# Side-chain edits in a minibinder against Vibrio single-stranded DNA-binding protein

## The target and its site

The target was the single-stranded DNA-binding protein of Vibrio, which coats exposed DNA during replication and repair. Its site comprised a short helix, a neighbouring strand and the adjoining loops.

Target sequence: MRGINKIILVGYTGEAPSVHTFDDGSQSVEFSLATKDSWRNKTTGEQETITDWHRIKVKGKLAEFAGKYIQKGAPLYVEGKMKYRSFGEEGQRKTIAEVIVQGFDGKIELLPSGQSTPSPIESDNPLDFDDE

Starting binder sequence: GSKFFDILARRAEEFGKDIRGDMSEYEINRFALNLASELSRAYGLLEEMGDVSDREAKRAYRRVMYAQGRKYLTPSNFERFKRVVDEALAQ

Computed backbone of the complex, before any changes:
Amino acid sequence: MRGINKIILVGYTGEAPSVHTFDDGSQSVEFSLATKDSWRNKTTGEQETITDWHRIKVKGKLAEFAGKYIQKGAPLYVEGKMKYRSFGEEGQRKTIAEVIVQGFDGKIELLPSGQSTPSPIESDNPLDFDDE
Amino acid sequence: GSKFFDILARRAEEFGKDIRGDMSEYEINRFALNLASELSRAYGLLEEMGDVSDREAKRAYRRVMYAQGRKYLTPSNFERFKRVVDEALAQ
Repeated sequence: MRGINKIILVGYTGEAPSVHTFDDGSQSVEFSLATKDSWRNKTTGEQETITDWHRIKVKGKLAEFAGKYIQKGAPLYVEGKMKYRSFGEEGQRKTIAEVIVQGFDGKIELLPSGQSTPSPIESDNPLDFDDE
Repeated sequence: GSKFFDILARRAEEFGKDIRGDMSEYEINRFALNLASELSRAYGLLEEMGDVSDREAKRAYRRVMYAQGRKYLTPSNFERFKRVVDEALAQ
């Protein structure tokens, strides 16, 4: 049975994408994408946030567009495949996870500017104790 | 045209529904990048089948993106969009 390998992310880029050009003239574009998950701590009542950083690598003709037009802090929707790359010597190997965006299984959508962006401190109860 | 061009054109037809009047630089870049992303799926499939060269793919991207831009953008926005596409596909 073939499995499913699908990653879907919505978040903000970190630094501007970096471009790598291979020997055959093709390009890949790499950037980090931050996703945030927030909740209220039931014990303290405070908002808590976790930020995860994902490595995104774009291949193919889309890379040429991504490298030029994705800016730092850009809001993105991303679909891709999780891939693992290993390197280093036996017994000291390192593995990194990357989301590969290419071909039929890949998609990037630059989201509209001005969407609500969570502030560093989020609360749906921001000291509104003064109403009434 | 080629089957490759036809496939790209069909993908692009659904994309243009978000056209607006005067567009910011961000909106132009967004339109270009998002359209290129939709087209790359069809190109990627055909490339896996060995149907197109890199030069042929770039030409098809340009042709389809220009057609969609001309169809849905004002003349002023279209000229700005063309520059974005040309810069991305230069080489």

The target helix presented L62, E64, F65, K68 and Y69, with K61 just before it. The strand ran from G106 to L110, flanked by loops bearing F104 and L111 to S113. The 91-residue binder met this surface mainly through the second of its four helices.

Nothing was assayed; all structures and effects on binding were predictions of a model. Each mutant carried one edit to the parent sequence, meaning the best binder design at that point.

## Along the target helix and strand

The edit Y61->R replaced a tyrosine in binder helix 3 that lay against target K61. It was predicted to impair binding severely, and the mutant could not be placed reliably on the target. A positive side chain beside the lysine may have turned a packing contact into repulsion.

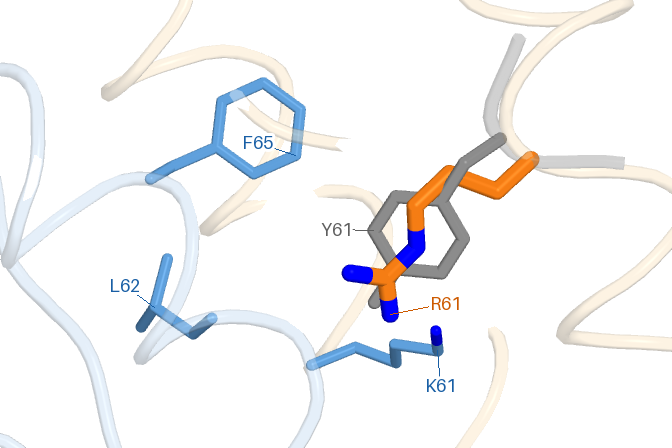
Y61->R near target K61, L62 and F65, with the old side chain in gray, the new one in orange and target residues in blue. In every panel, a dashed line is a polar contact in that particular model; the text follows the consensus of the predictions, so the two can differ.

In helix 2, S37->T added a methyl group to a serine that touched target L62 and hydrogen-bonded to the backbone of I108. The prediction was impaired binding, with no dependable bound structure. Threonine retained the hydroxyl, so its branched shape may have fitted poorly so close to the strand.

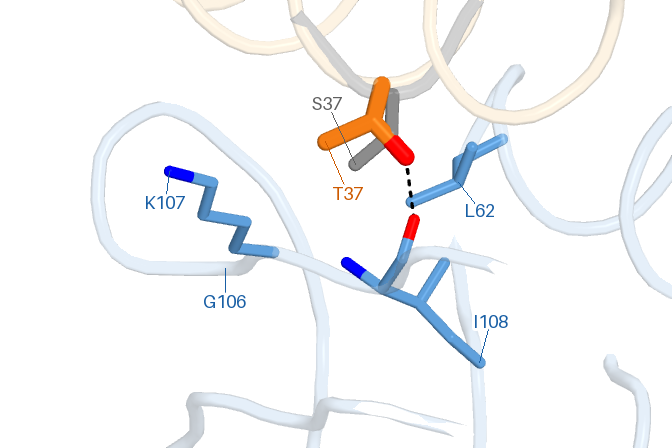
S37->T with target L62, G106, K107 and I108.

Y26->L exchanged a helix 2 tyrosine that rested on target L110, P112 and S113 and hydrogen-bonded to the backbone of L111. Binding was predicted to be greatly impaired, and the binder's position became uncertain. Leucine lacked both the broad ring and the hydroxyl, which probably helped hold this loop.

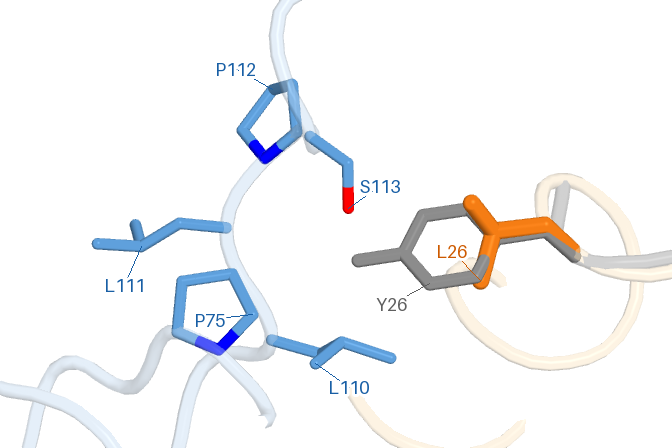
Y26->L with target P75 and L110 to S113.

## Around target K61 and F104

Y43->F removed the hydroxyl from a helix 2 tyrosine that leaned on target K61. This edit was predicted to improve binding, and the mutant became the parent sequence. F43 made no persistent target contact at this stage, but binder A88 now reached target Y69, and binder L89 reached target K61. The benefit may therefore have come indirectly, through the seating of helix 4.

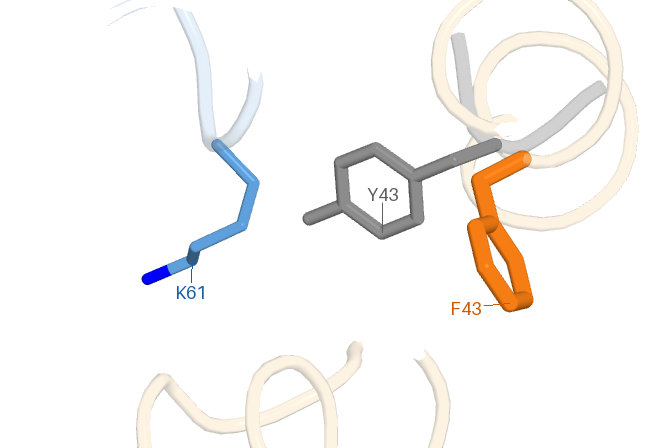
Y43->F with target K61.

A36->F enlarged a helix 2 alanine that sat against target F65, and it was predicted to impair binding. The ring touched target K61, L62 and F65, but binder L33, S40 and L89 lost their respective contacts with target I108, L62 and K61. The added bulk probably propped the surrounding surfaces apart.

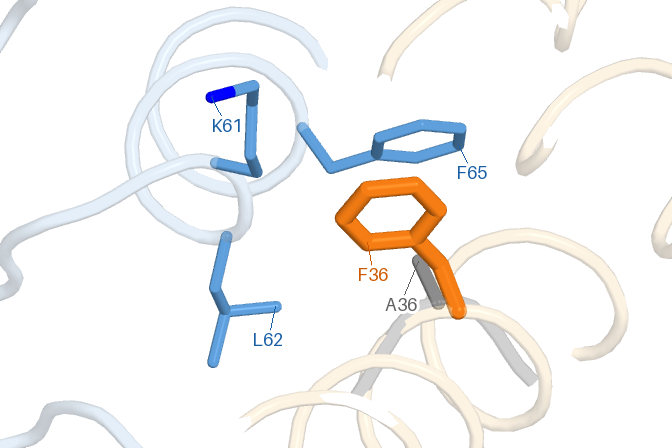
A36->F with target K61, L62 and F65.

R41->V replaced a helix 2 arginine that formed a salt bridge with target E79, packed against F104 and hydrogen-bonded to its backbone. A large impairment of binding was predicted. Valine kept only the F104 packing, while binder S40 parted from target L62 and binder L89 from target K61. Nonpolar contact alone apparently could not replace arginine's reach and polar bonds.

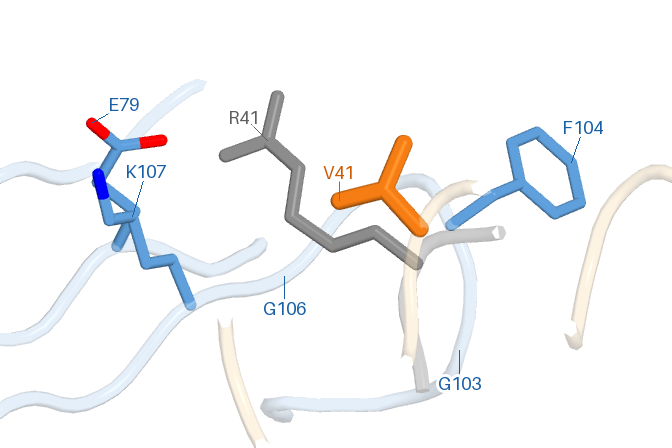
R41->V with target E79, G103, F104, G106 and K107.

In helix 3, D54->N neutralised an aspartate that paired with target K61 but also lay near the negatively charged E64. Binding was predicted to improve, and the edit joined Y43->F in the parent sequence. N54 hydrogen-bonded to target K61, and binder V85 gained contact with target F65. The amide probably relieved the repulsion while preserving a polar link to the lysine.

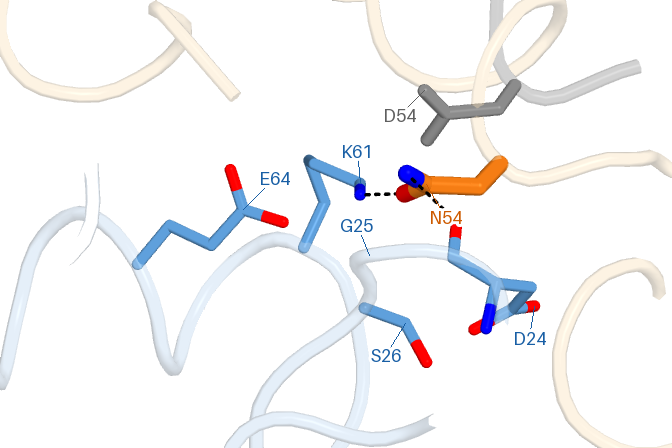
D54->N with target K61, E64 and D24 to S26.

F4->Q made a helix 1 position polar where phenylalanine had no lasting contact with the target. It was predicted to impair binding strongly. Q4 only grazed target F104, and although binder R41 gained contact with target G106 and K107, binder L33 lost target L110 and binder E48 lost target Q102. The phenylalanine may have supported the packing of the binder's own helices.

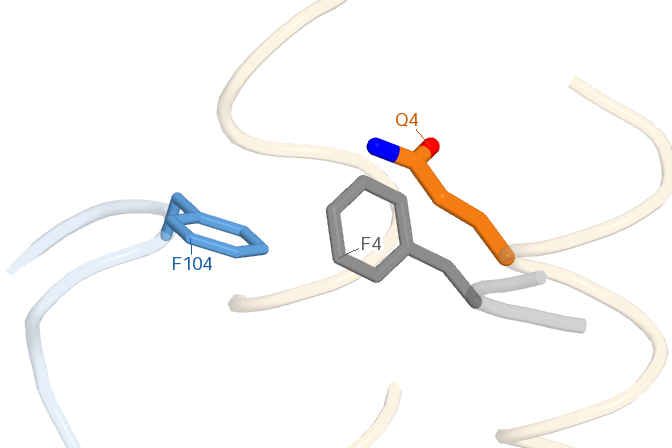
F4->Q with target F104.

A36->W put tryptophan in place of the alanine facing target F65. The predicted result was severely impaired binding. W36 contacted target K61, L62 and F65 and hydrogen-bonded to the K61 backbone, yet binder Y26, L33 and S37 lost their packing against target P112, I108 and L62, respectively. Together with the phenylalanine mutant, this suggested a tight space in which larger rings cost more, whatever local contacts they added.

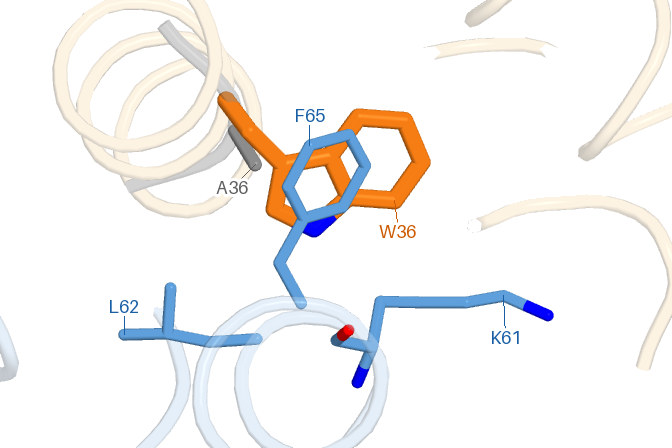
A36->W with target K61, L62 and F65.

## The periphery of the interface

In helix 4, A88->L lengthened an alanine that touched target F65 and Y69. Binding was predicted to be heavily impaired, and no trustworthy arrangement of the complex emerged. Leucine generally suits aromatic neighbours, so lack of room was a plausible cause.

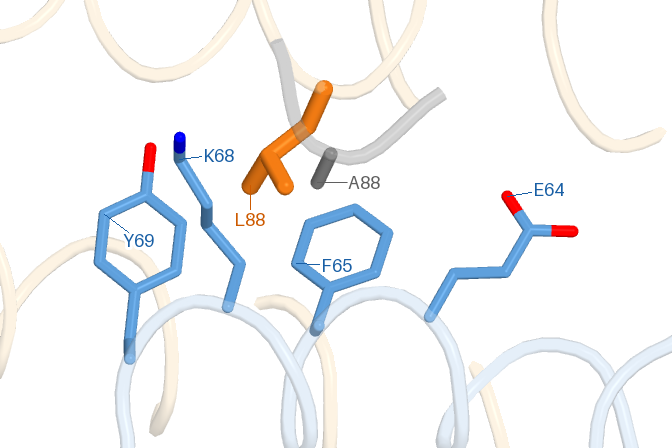
A88->L with target E64, F65, K68 and Y69.

N54->F replaced the asparagine that hydrogen-bonded to target K61, and was predicted to impair binding. F54 found no stable partner on the target. Binder R41 and Y61 gained contacts, but binder S40 and E48 lost theirs with target L62 and Q102, and binder E47 lost its bond to the target K61 backbone. Of the residues tried here, a neutral polar one seemed best suited to the adjacent opposite charges.

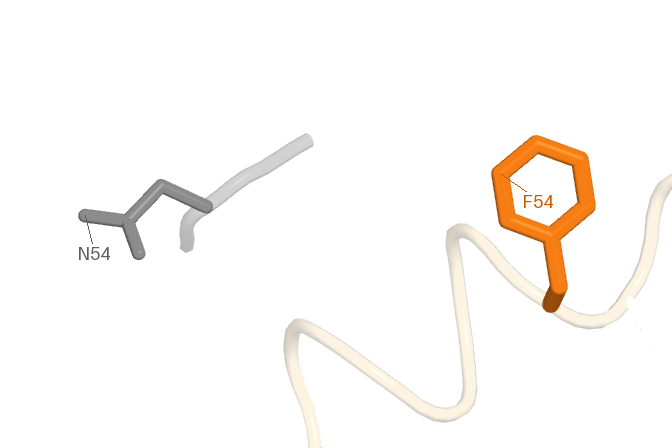
N54->F, with the old binder superposed on the new pose and no target residue near enough to draw.

E25->K reversed the charge of a helix 2 glutamate that had no consistent target contact. The edit was predicted to impair binding sharply. K25 also stayed clear of the target, while binder A32, Y61 and A88 gained contacts on the target helix, and binder L33 and V85 lost target L110 and F65, respectively. These scattered changes did not explain the size of the effect.

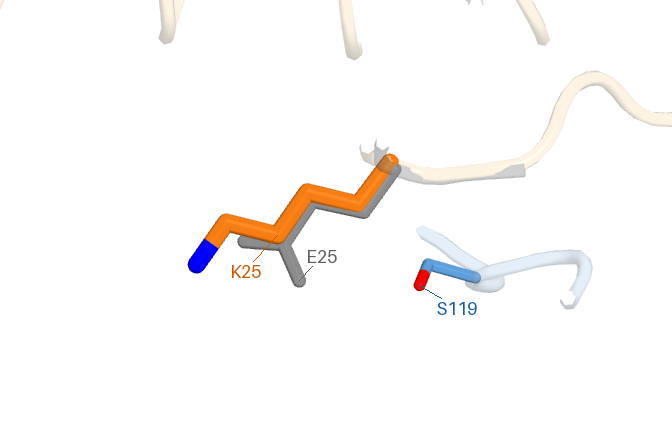
E25->K with target S119, the old binder superposed on the new pose.

G16->L replaced a helix 1 glycine that made no sustained contact with the target. It was predicted to improve binding greatly and was carried into the parent sequence. L16 did not engage the target either, but the binder shifted its pose. In helix 1, F5 now packed against target K61 and F65, and D6 formed a salt bridge with target K61. Binder R11 no longer lay near the like-charged target K107, although binder N29 and L33 gave up target Y69 and F65. Leucine favors helices more than glycine does and may have steadied helix 1 in a position to join the interface.

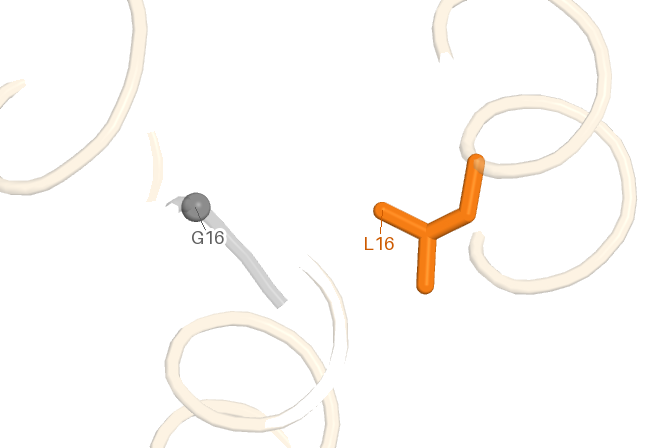
G16->L, with the old binder superposed on the new pose and no target residue near enough to draw.

## The faces of binder helices 1 and 2

R30->N shortened a helix 2 arginine that stretched across target L110, L111 and P112 and hydrogen-bonded to the L110 backbone. Severely impaired binding was predicted, and the mutant had no well-defined placement. Asparagine was probably too short to supply either the packing or the bond.

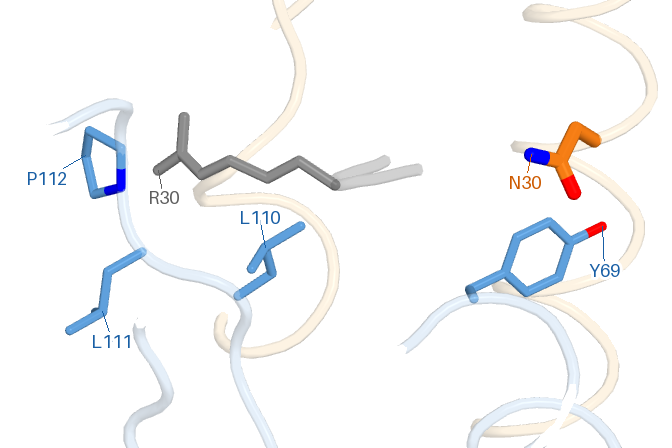
R30->N with target Y69, L110, L111 and P112, the mutant superposed on the earlier design's pose.

E13->R reversed the charge of a helix 1 glutamate that paired with target K68, hydrogen-bonded to Y69 and touched F65, while lying near the like-charged E64. Predicted binding was essentially unchanged, and the parent sequence was retained. R13 traded those contacts for a salt bridge with target E64, and binder N29 regained target Y69. Gains and losses apparently balanced on this patch of mixed charge.

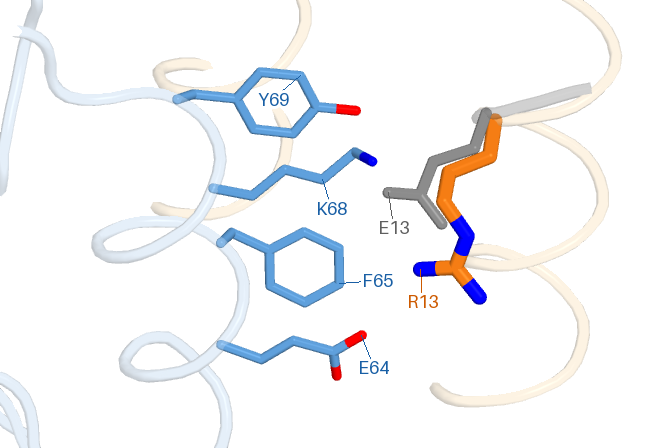
E13->R with target E64, F65, K68 and Y69.

N34->M replaced a helix 2 asparagine that lay against target E109 and hydrogen-bonded to the backbone of L110. This was predicted to impair binding greatly. M34 merely brushed target I108. Binder L33 gained target Y69, but binder E38 lost its salt bridge with target K107, and binder S37 and R41 lost packing contacts. The amide probably helped align helix 2 along the strand, a role methionine could not fill.

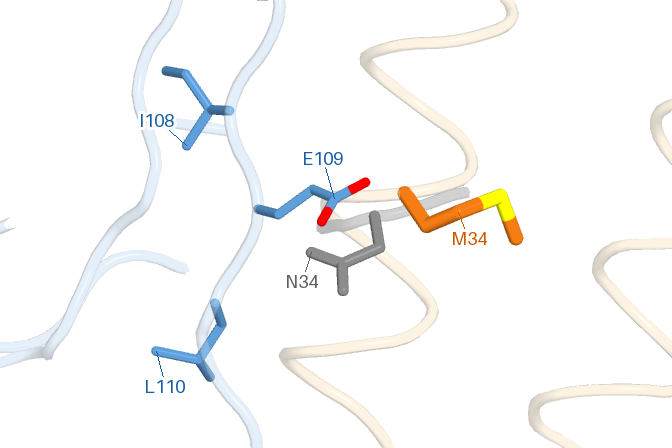
N34->M with target I108, E109 and L110.

D6->E lengthened the helix 1 aspartate that formed a salt bridge with target K61. Binding was predicted to stay about the same, and the edit was not kept. E6 made the same bridge, suggesting that the flexible lysine could accommodate either length.

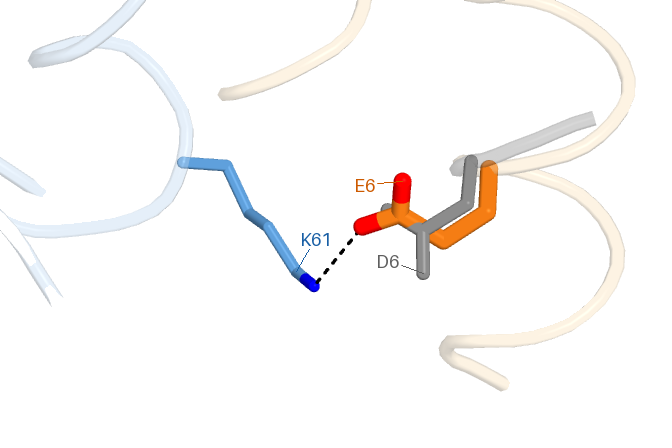
D6->E with target K61.

S37->H placed a ring where serine touched target L62 and bonded to the I108 backbone. It was predicted to impair binding strongly. H37 contacted target L62 and K107 and bonded to the G106 backbone instead. Binder Y26 and L33 gained contacts, but binder R41 lost its hold on target G106, and binder E38 its bridge to target K107. As with threonine, a larger residue seemed to disturb a close fit against the strand.

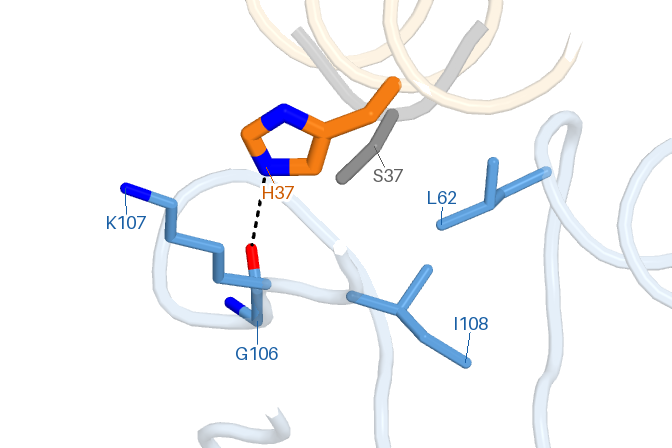
S37->H with target L62, G106, K107 and I108.

L45->V trimmed a helix 2 leucine that rested against target F104. No appreciable change in binding was predicted, so the parent sequence stood. Valine still reached F104, and either nonpolar side chain appeared sufficient.

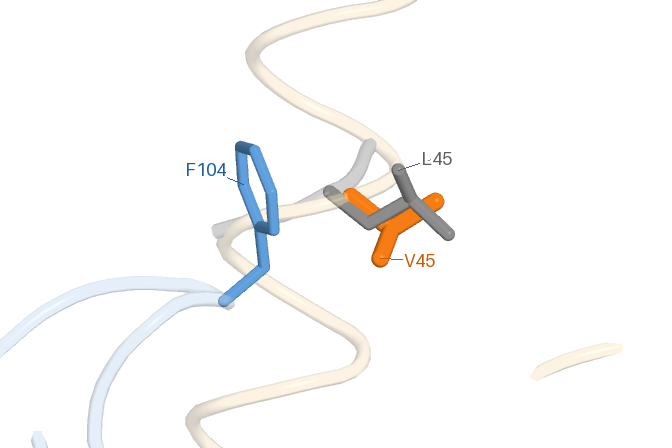
L45->V with target F104.

## The interface as a whole

The best design carried G16->L + Y43->F + D54->N, a combination predicted to improve binding greatly over the start. Its interface was modelled with confidence. In that structure, binder F43 lay against target K61, whereas binder L16 and N54 had no steady target partner.

Final binder sequence: GSKFFDILARRAEEFLKDIRGDMSEYEINRFALNLASELSRAFGLLEEMGDVSNREAKRAYRRVMYAQGRKYLTPSNFERFKRVVDEALAQ

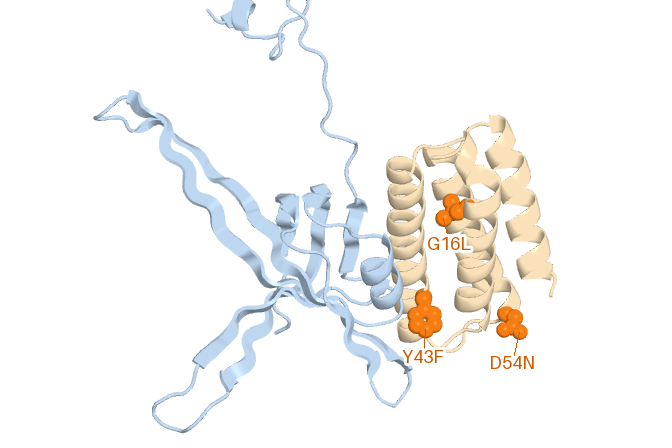
The final complex, with the target in pale blue, the binder in pale orange and side chains that differ from the start as orange spheres.

The predictions favored a binder whose helix 2 followed the target strand and its loops, hydrogen-bonding to their backbone. On the binder, this meant a tyrosine at 26, long arginines at 30 and 41, an amide at 34 and a small hydroxyl side chain at 37. Facing the target helix, they favored alanine at 36 and, before the pose shifted, alanine at 88, tyrosine over arginine at 61, phenylalanine over tyrosine at 43 and a neutral amide at 54. Leucine at 16 was favored, with binder F5 and D6 then engaging target K61. There was latitude for either acid at binder position 6, either charge at 13, and leucine or valine at 45.

The predictions argued against adding bulk at binder positions 36, 37 and 88, and against sacrificing backbone hydrogen bonds for nonpolar contact. They also cautioned against treating residues outside the interface as free to change, since binder F4 and E25 were both better left in place.